Client: The target is the endoribonuclease MazF3: MRPIHIAQLDKARPVLILTREVVRPHLTNVTVAPITTTVRGLATEVPVDAVNGLNQPSVVSCDNTQTIPVCDLGRQIGYLLASQEPALAEAIGNAFDLDWVVA

The starting binder is this nanobody: QLQLVESGGGLVQPGGSLRLSCEASGFTISGSVMYWYRQAPGKQRELVAFIWTSGNAYYADSVKGRFTISRDNAKNTVYLQMNSLRPEDTAIYYCVTHAGSGSRYGQYWGKGTPVTVSS

The predicted pose of the binder on its target:
């Protein structure tokens, strides 16, 4: 399950870790997607809420991914569940205009 | 096998109401965000509403205040209560979720339930 942390961006915000967990211990930077309560209904958004550690209904914004120093990660507050990974895969694909799996 | 089956569509007069149902099988909806989309003839699909696992909901501006999405996890069913229906609500309505199996991910769509709002 992907961790959700507080991170210092423009201000303290929840973020979803996008960088693969197997390589994170070896890196000084990490790529994240911010989490916001401002829902726009976009195909690049992934709904998250209390089951993920958020105290309000929120979305992961895959249009606003950032790479930040690991020292800017704060405490972990939750996880994206394994059942939510398909939604993340689609949102990332839409954010970067990727083709879905071809036959 | 994951399936979504919509029901409750039909012909209704402007100002009328319908309640759509979406029964899921092959997975439990309690851990899933559930969506309603619609597609009118000659138009692209549009998001109508979705419901977080918490029961909180998001609505497109075109339906806000008229439509209500709800979930009944015990019946593995999602509902769309449509009130104050207008001719522009005429569309096929689809229940949608996201799921993965093995190395594949995708959106899963029901086959849709038609709604016609006409005098």
């Amino acid at each position: 399950m992907r961790p959700i942390h507080i991170a210092q961006l423009d201000k303290a915000r929840p973020v979803l870790i996008l960088t693969r967990e197997v390589v994170r211990p070896h890196l000084t930077n990490v790529t994240v997607a911010p989490i916001t309560t401002t829902v726009r209904g976009l195909a690049t958004e992934v709904p998250v809420d209390a089951v993920n550690g958020l105290n309000q209904p929120s979305v992961v914004s895959c249009d606003n991914t950032q790479t930040i120093p690991v020292c800017d990660l704060g405490r972990q507050i939750g996880y994206l569940l394994a059942s939510q990974e398909p939604a993340l895969a689609e949102a990332i694909g839409n954010a970067f205009d990727l083709d879905w799996v071809v036959a | 096998q994951l399936q979504l089956v919509e029901s409750g569509g039909g012909l209704v007069q402007p100002g009328g109401s319908l309640r759509l149902s979406c029964e899921a099988s092959g997975f439990t909806i309690s851990g899933s965000v559930m969506y309603w989309y619609r597609q009118a003839p000659g138009k692209q699909r549009e998001l109508v509403a979705f419901i977080w696992t918490s029961g909180n909901a998001y609505y497109a501006d075109s339906v806000k205040g008229r439509f209500t999405i709800s979930r009944d996890n015990a019946k593995n069913t999602v509902y769309l209560q449509m009130n104050s229906l207008r001719p522009e609500d005429t569309a096929i309505y689809y229940c949608v979720t996201h799921a993965g199996s093995g190395s594949r991910y995708g959106q899963y769509w029901g086959k849709g339930t038609p709604v016609t709002v006409s005098s």

Consultant: Every structure and every effect on binding discussed here is a computed prediction, not a measurement.

Client: Numbering straight along each chain, the first swap is Y58→L in the binder's CDR2. Y58 rests on the target's V39 and G41 and hydrogen-bonds to the backbone of its R40. Is this variant predicted to bind more tightly than the starting design?

Consultant: No, far less tightly. The prediction no longer settles on a bound arrangement. Leucine is still hydrophobic, so the likely problem is shape: a short, branched side chain may not cover this target loop as a flat ring does. Y58 stays.

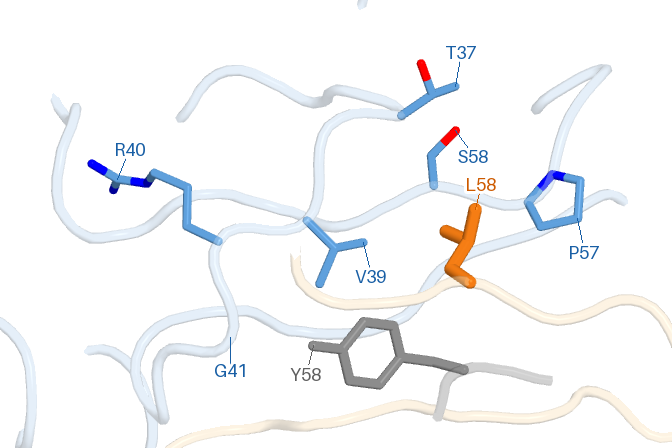
The Y58→L swap near target residues V39, R40 and G41, with the old side chain in gray, the new one in orange and the target's residues in blue. Dashes in these pictures mark polar contacts in a single prediction; the discussion ignores those that don't recur across predictions.

Client: W52, also in CDR2, touches the target's V39, P47, V48, D49, P57 and S58, with hydrogen bonds to the backbone of V48 and S58. Does W52→E impair predicted binding?

Consultant: Yes, severely, and the binder cannot be placed with confidence. Tryptophan offers a broad ring surface together with a hydrogen-bond donor. Glutamate's side chain offers neither, and its charge may be unwelcome beside the target's D49. The swap is dropped.

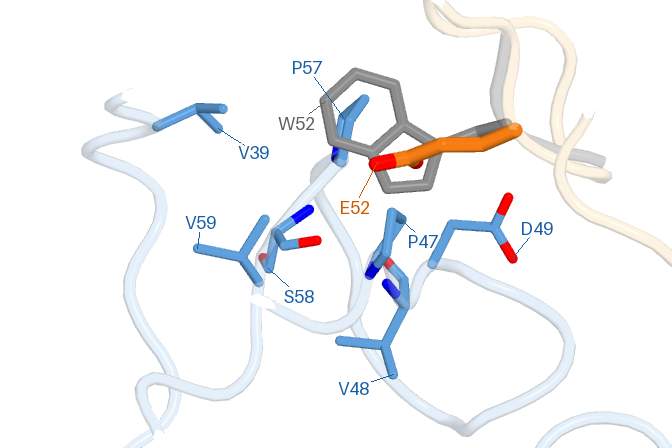
W52→E, overlaid on the earlier design's pose, among target residues V39, P47, V48, D49, P57 and S58.

Client: The binder's F50, in CDR2, lies against the target's V39 and P47. Is the F50→I variant expected to be a poorer binder than the starting design?

Consultant: Yes, a much poorer one, with no reliable binding mode. Isoleucine branches close to the backbone and probably cannot reach across these nonpolar target residues as the phenyl ring does. F50 is kept.

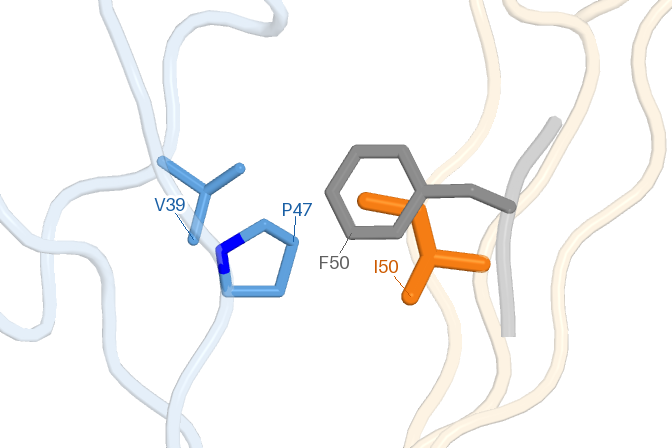
F50→I beside the target's V39 and P47.

Client: Y35 in CDR1 only grazes the target's P47. What would you expect Y35→I to do to the strength of binding, if anything?

Consultant: Probably weaken it greatly. The modelled complex becomes uncertain, which so light a contact does not explain. The tyrosine may help support neighbouring binder side chains that face the target. The starting design stands.

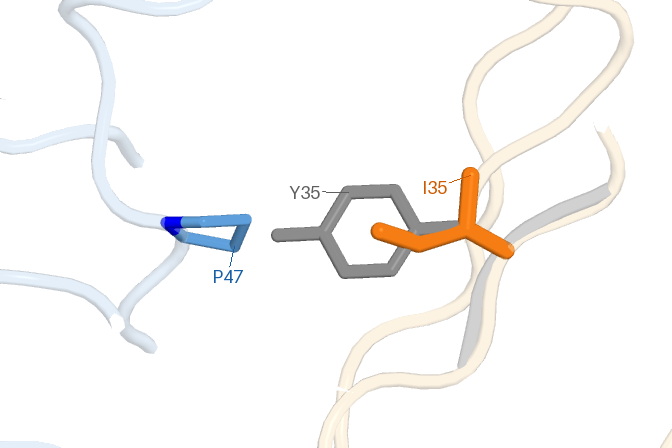
Y35→I, overlaid on the earlier design's pose, with the target's P47.

Client: T53 in CDR2 hydrogen-bonds to the target's D49 through both its backbone and its side chain. True or false: T53→S strengthens predicted binding.

Consultant: False; it comes out weaker. Serine keeps the side-chain bond to D49, but the backbone bond is lost. Threonine's methyl group may help hold the loop where both can form, so T53 stays.

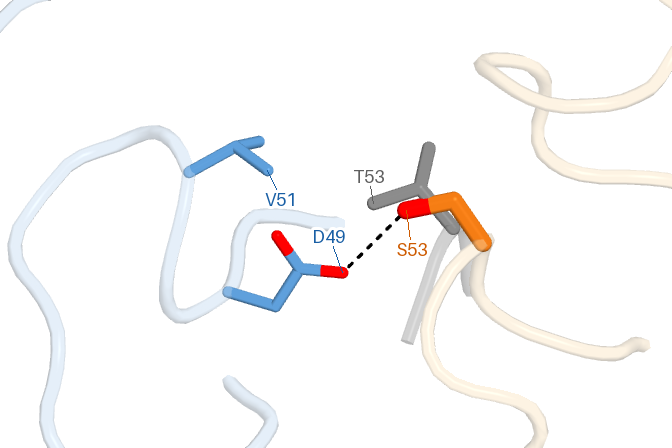
T53→S with target residues D49 and V51.

Client: A99 in CDR3 makes only glancing contact with the target's P86. Is the A99→L variant worth pursuing for binding?

Consultant: No, it is predicted to bind far worse, and no convincing complex emerges. There may be no room for leucine here, either against the target or within the binder's own loop. The alanine remains.

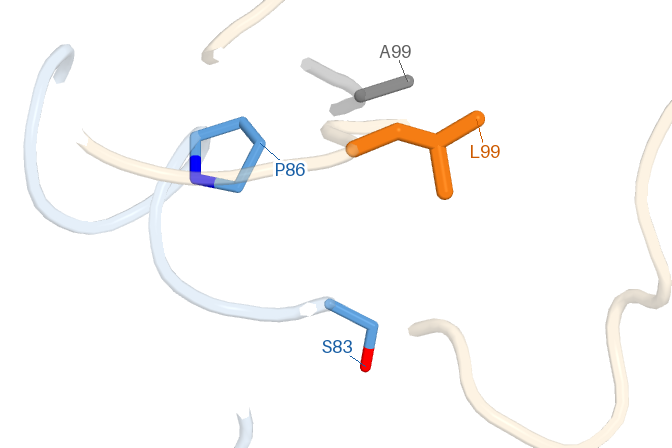
A99→L, overlaid on the earlier design's pose, near the target's S83 and P86.

Client: Back to the binder's Y58, with its contacts to the target's V39 and G41 and its hydrogen bond to the R40 backbone. Is the Y58→F variant predicted to bind more tightly than the starting design?

Consultant: Yes, more tightly. F58 gives up the hydrogen bond and lies against V39, R40 and G41. Taken with the leucine result, this suggests that the ring is what matters, and that the hydroxyl's bond may not repay the cost of taking it out of water. The Y58→F variant becomes the best design so far.

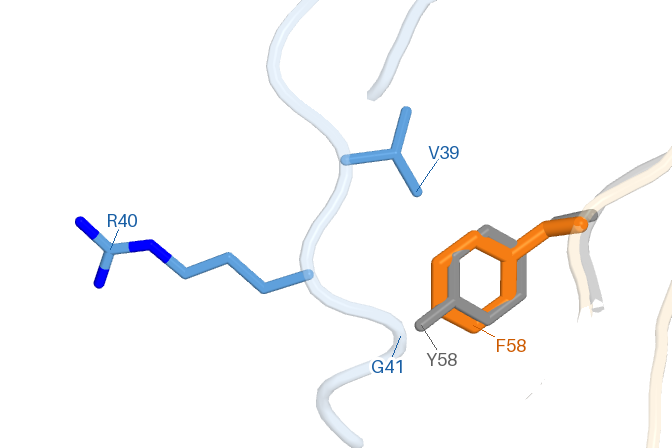
Y58→F beside the target's V39, R40 and G41.

Client: In that design, H98 in CDR3 sits on the target's helical residues P86 and A87 and hydrogen-bonds to its E90. Does H98→Y impair binding?

Consultant: No, it improves predicted binding. Y98 touches the same residues and also bonds to E90, so the contacts alone do not explain the gain. Its larger ring may fit the helix better, or its hydroxyl may meet the carboxylate at a better angle. H98→Y is carried forward with Y58→F.

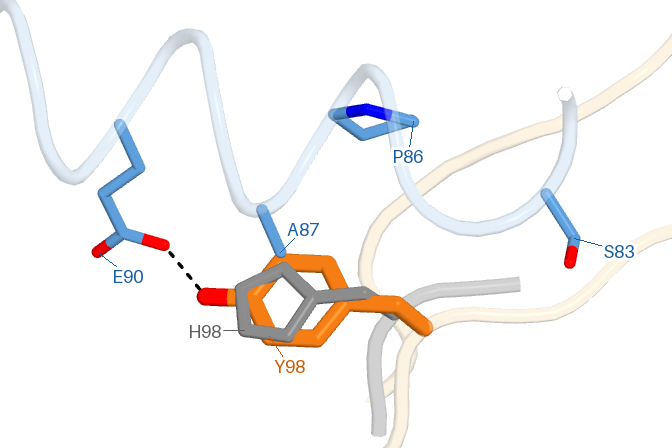
H98→Y with target residues S83, P86, A87 and E90.

Client: The binder's Y35 now rests against the target's P47. Is the Y35→L variant a poorer binder than the best design so far?

Consultant: Yes, far poorer in the prediction, which finds no dependable placement for it. Leucine fares as isoleucine does, so hydrophobicity alone seems insufficient. The position probably needs tyrosine's ring, its hydroxyl or both, and Y35 stays.

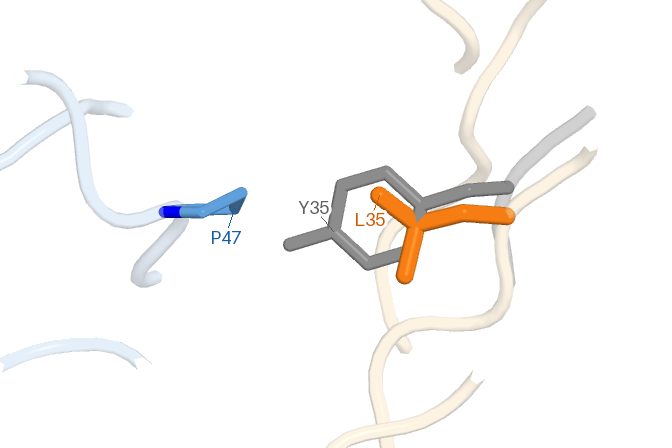
Y35→L next to the target's P47.

Client: S32 in CDR1 has no consistent contact with the target. What would you expect S32→Y to do to binding, if anything?

Consultant: Probably weaken it a great deal. Y32 reaches the target's S83, and the binder's W52, Y98 and Y105 gain packing against the target's V48, E90 and A89, respectively. But the binder's Y35 leaves P47, its T53 loses the backbone bond to D49, and its Y98 loses the bond to E90. The bulky ring seems to shift the binder, trading well-placed interactions for less useful ones. S32 is kept.

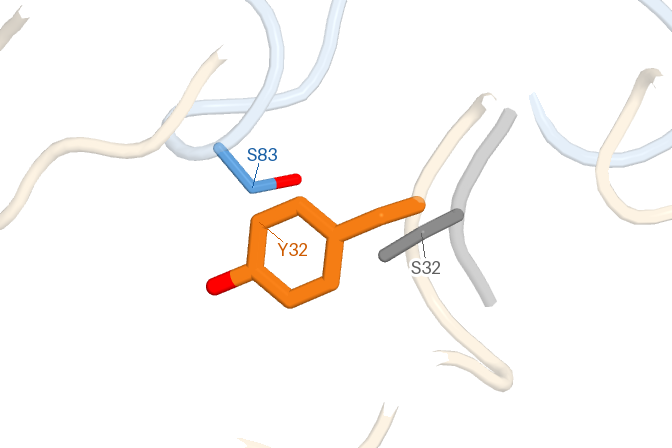
S32→Y with the target's S83.

Client: The binder's W52 currently touches the target's V39, P47, D49, P57 and S58, and still bonds to the backbone of V48 and S58. True or false: W52→K strengthens binding.

Consultant: False; predicted binding gets much weaker, with no clear bound arrangement. Lysine could in principle pair with the target's D49, yet it fails as glutamate does. That points to loss of the indole's shape and bonding, whichever charge replaces it. W52 stays.

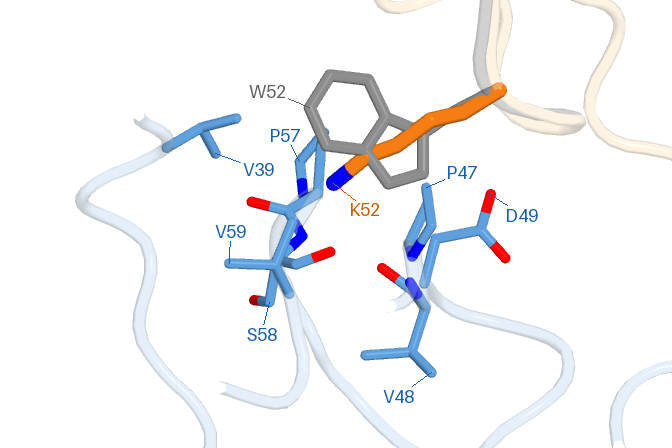
W52→K, overlaid on the earlier design's pose, among target residues V39, P47, V48, D49, P57 and S58.

Client: Y105 in CDR3 lies across the target's A82, S83 and P86. Is the Y105→W variant worth pursuing for binding?

Consultant: No, it is expected to bind worse. W105 keeps A82 and P86 but loses S83. The larger ring system probably sits less neatly on this helical surface, so the tyrosine is retained.

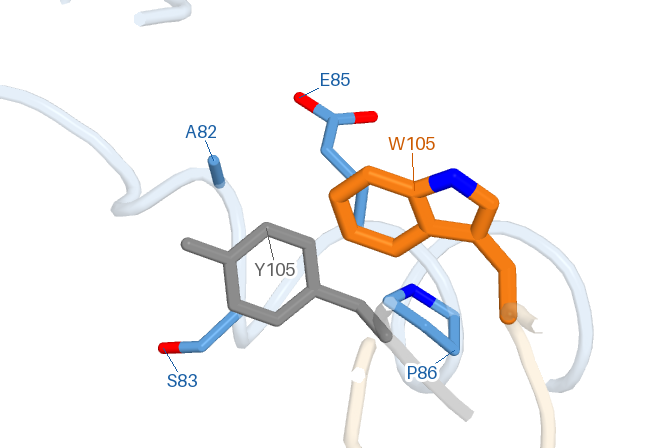
Y105→W near target residues A82, S83, E85 and P86.

Client: The binder's Y98 covers the target's P86 and A87 and hydrogen-bonds to its E90. Is the Y98→F variant predicted to bind more tightly than the best design so far?

Consultant: No, far less tightly. F98 touches P86, A87 and E90 but cannot make the hydrogen bond. Histidine and tyrosine both make it, so a donor to this carboxylate appears important. Removing a hydroxyl thus helps at binder position 58 and hurts here, perhaps because the partner here is charged. Y98 stays.

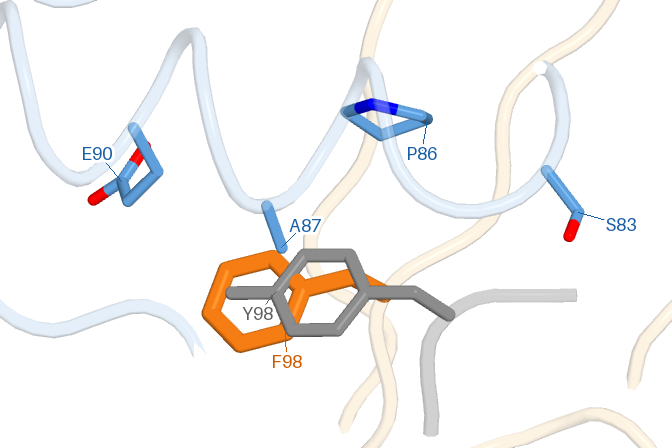
Y98→F with target residues S83, P86, A87 and E90.

Client: Take the binder's Y35 again, resting on the target's P47. Does Y35→D impair predicted binding?

Consultant: Yes, heavily, and the binder's position becomes uncertain. Aspartate is short and charged, probably a poor partner for proline's nonpolar ring. Like isoleucine and leucine, it also lacks tyrosine's aromatic face. The swap is set aside.

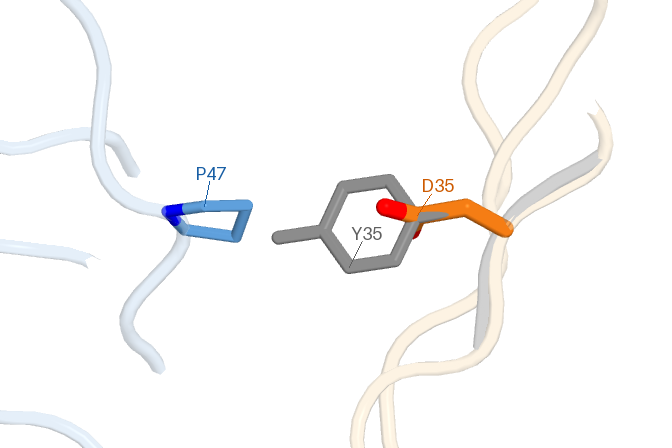
Y35→D, overlaid on the earlier design's pose, with the target's P47.

Client: N56 in CDR2 touches the target's P57. Is the N56→S variant a poorer binder than the best design so far?

Consultant: No, it is predicted to be about equivalent. S56 still touches P57, which suggests that this contact does not need the amide. With no clear gain, the design keeps N56.

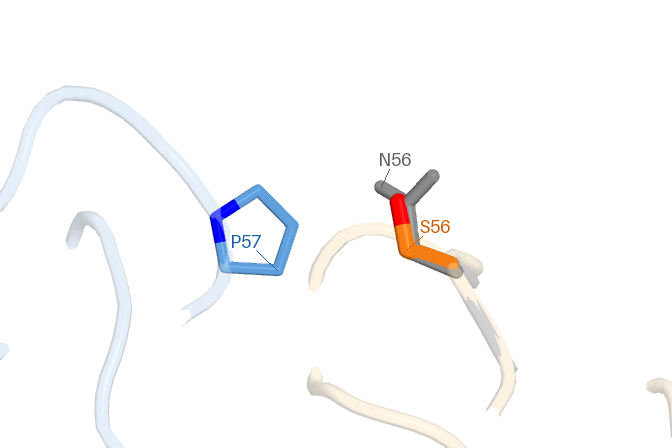
N56→S beside the target's P57.

Client: The binder's T53 still holds the target's D49 through backbone and side-chain hydrogen bonds. What would you expect from T53→K, if anything?

Consultant: Probably much weaker binding. No trustworthy complex is predicted, although lysine beside aspartate might look attractive. As with serine, the likely issue is geometry: D49 seems to suit a short hydroxyl side chain held close to the backbone, which a long, flexible lysine cannot imitate. T53 remains.

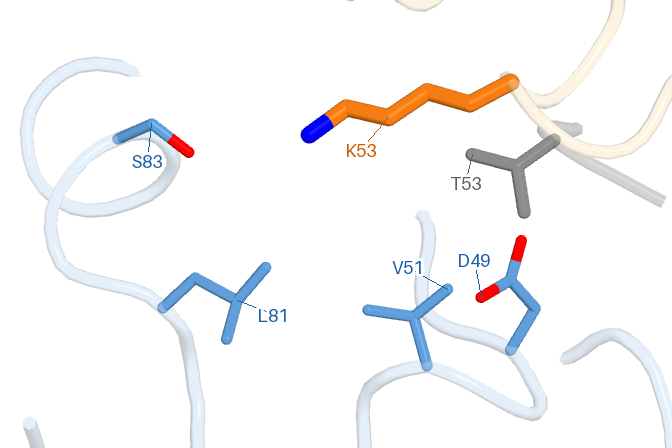
T53→K with target residues D49, V51, L81 and S83.

Client: G106 in CDR3 just brushes the target's P86. True or false: G106→E strengthens binding.

Consultant: False; computed binding is far weaker. E106 itself still only brushes P86. Elsewhere, the binder's W52, S54 and Y98 gain contacts with the target's V48, D49 and E90, respectively, while its Y35 loses P47 and its Y105 loses A82 and S83. Glycine may allow a loop shape that seats Y105, and an added negative charge may also suit this acidic part of the target poorly. G106 stays.

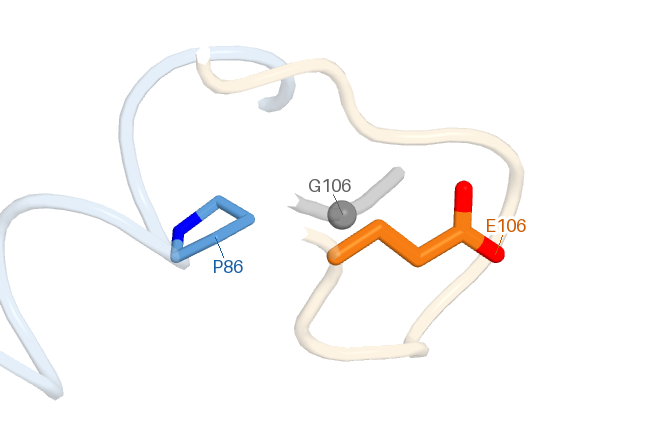
G106→E near the target's P86.

Client: Q107 in CDR3 hydrogen-bonds to the target's E90. Is the Q107→K variant worth pursuing for binding?

Consultant: Yes, it is predicted to bind better. K107 lies against E90 and forms a salt bridge with it, while the binder's Y98 keeps its own bond to that residue. Replacing a neutral partner with an oppositely charged one is the likely source of the gain. Q107→K is carried forward.

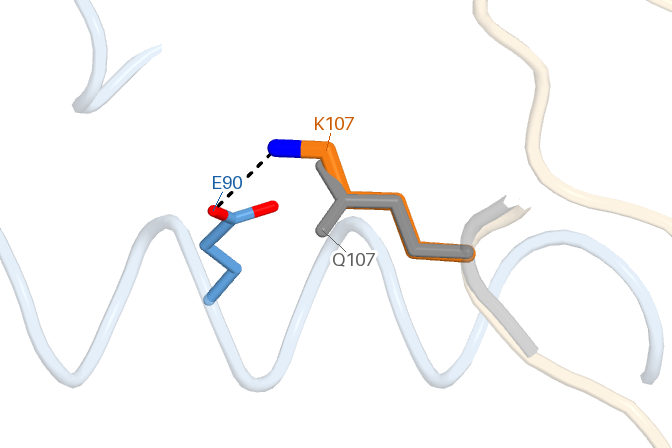
Q107→K with the target's E90.

Client: Which design comes out best overall?

Consultant: The Y58→F/H98→Y/Q107→K variant, which has a confidently modelled interface and is predicted to bind far better than the starting design. Its sequence is: QLQLVESGGGLVQPGGSLRLSCEASGFTISGSVMYWYRQAPGKQRELVAFIWTSGNAFYADSVKGRFTISRDNAKNTVYLQMNSLRPEDTAIYYCVTYAGSGSRYGKYWGKGTPVTVSS

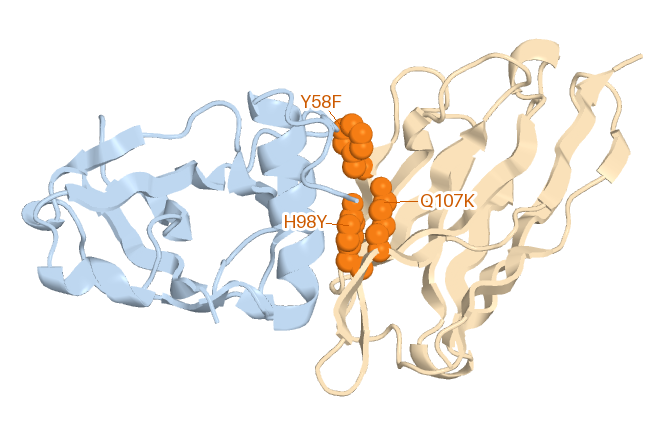
The whole final complex, with the target in pale blue, the binder in pale orange and the side chains that differ from the start as orange spheres.

Client: So what does this target want from a binder?

Consultant: The predictions favor aromatic rings on two patches of MazF3, each with well-placed partners for an acidic target residue. On the patch around the target's V39, P47 and D49, they favor tryptophan at binder position 52, phenylalanine at 50 and tyrosine at 35. Phenylalanine at 58 suits the target's V39 to G41 loop, and threonine at 53 holds its D49. Binder position 56 accepts either asparagine or serine.

On the target's helical patch from A82 to E90, they favor tyrosine at binder positions 98 and 105 and lysine at 107, so that E90 receives both a hydrogen bond and a salt bridge.

They argue against replacing the interface rings with aliphatic or charged side chains, removing the donor at binder position 98, or enlarging the ring at 105. They also favor leaving the binder's S32, A99 and G106 small, even though these hardly touch the target. An opposite charge is no guarantee either: lysine improves predicted binding at 107, facing the target's E90, but sharply reduces it at 53, where threonine already meets the target's D49.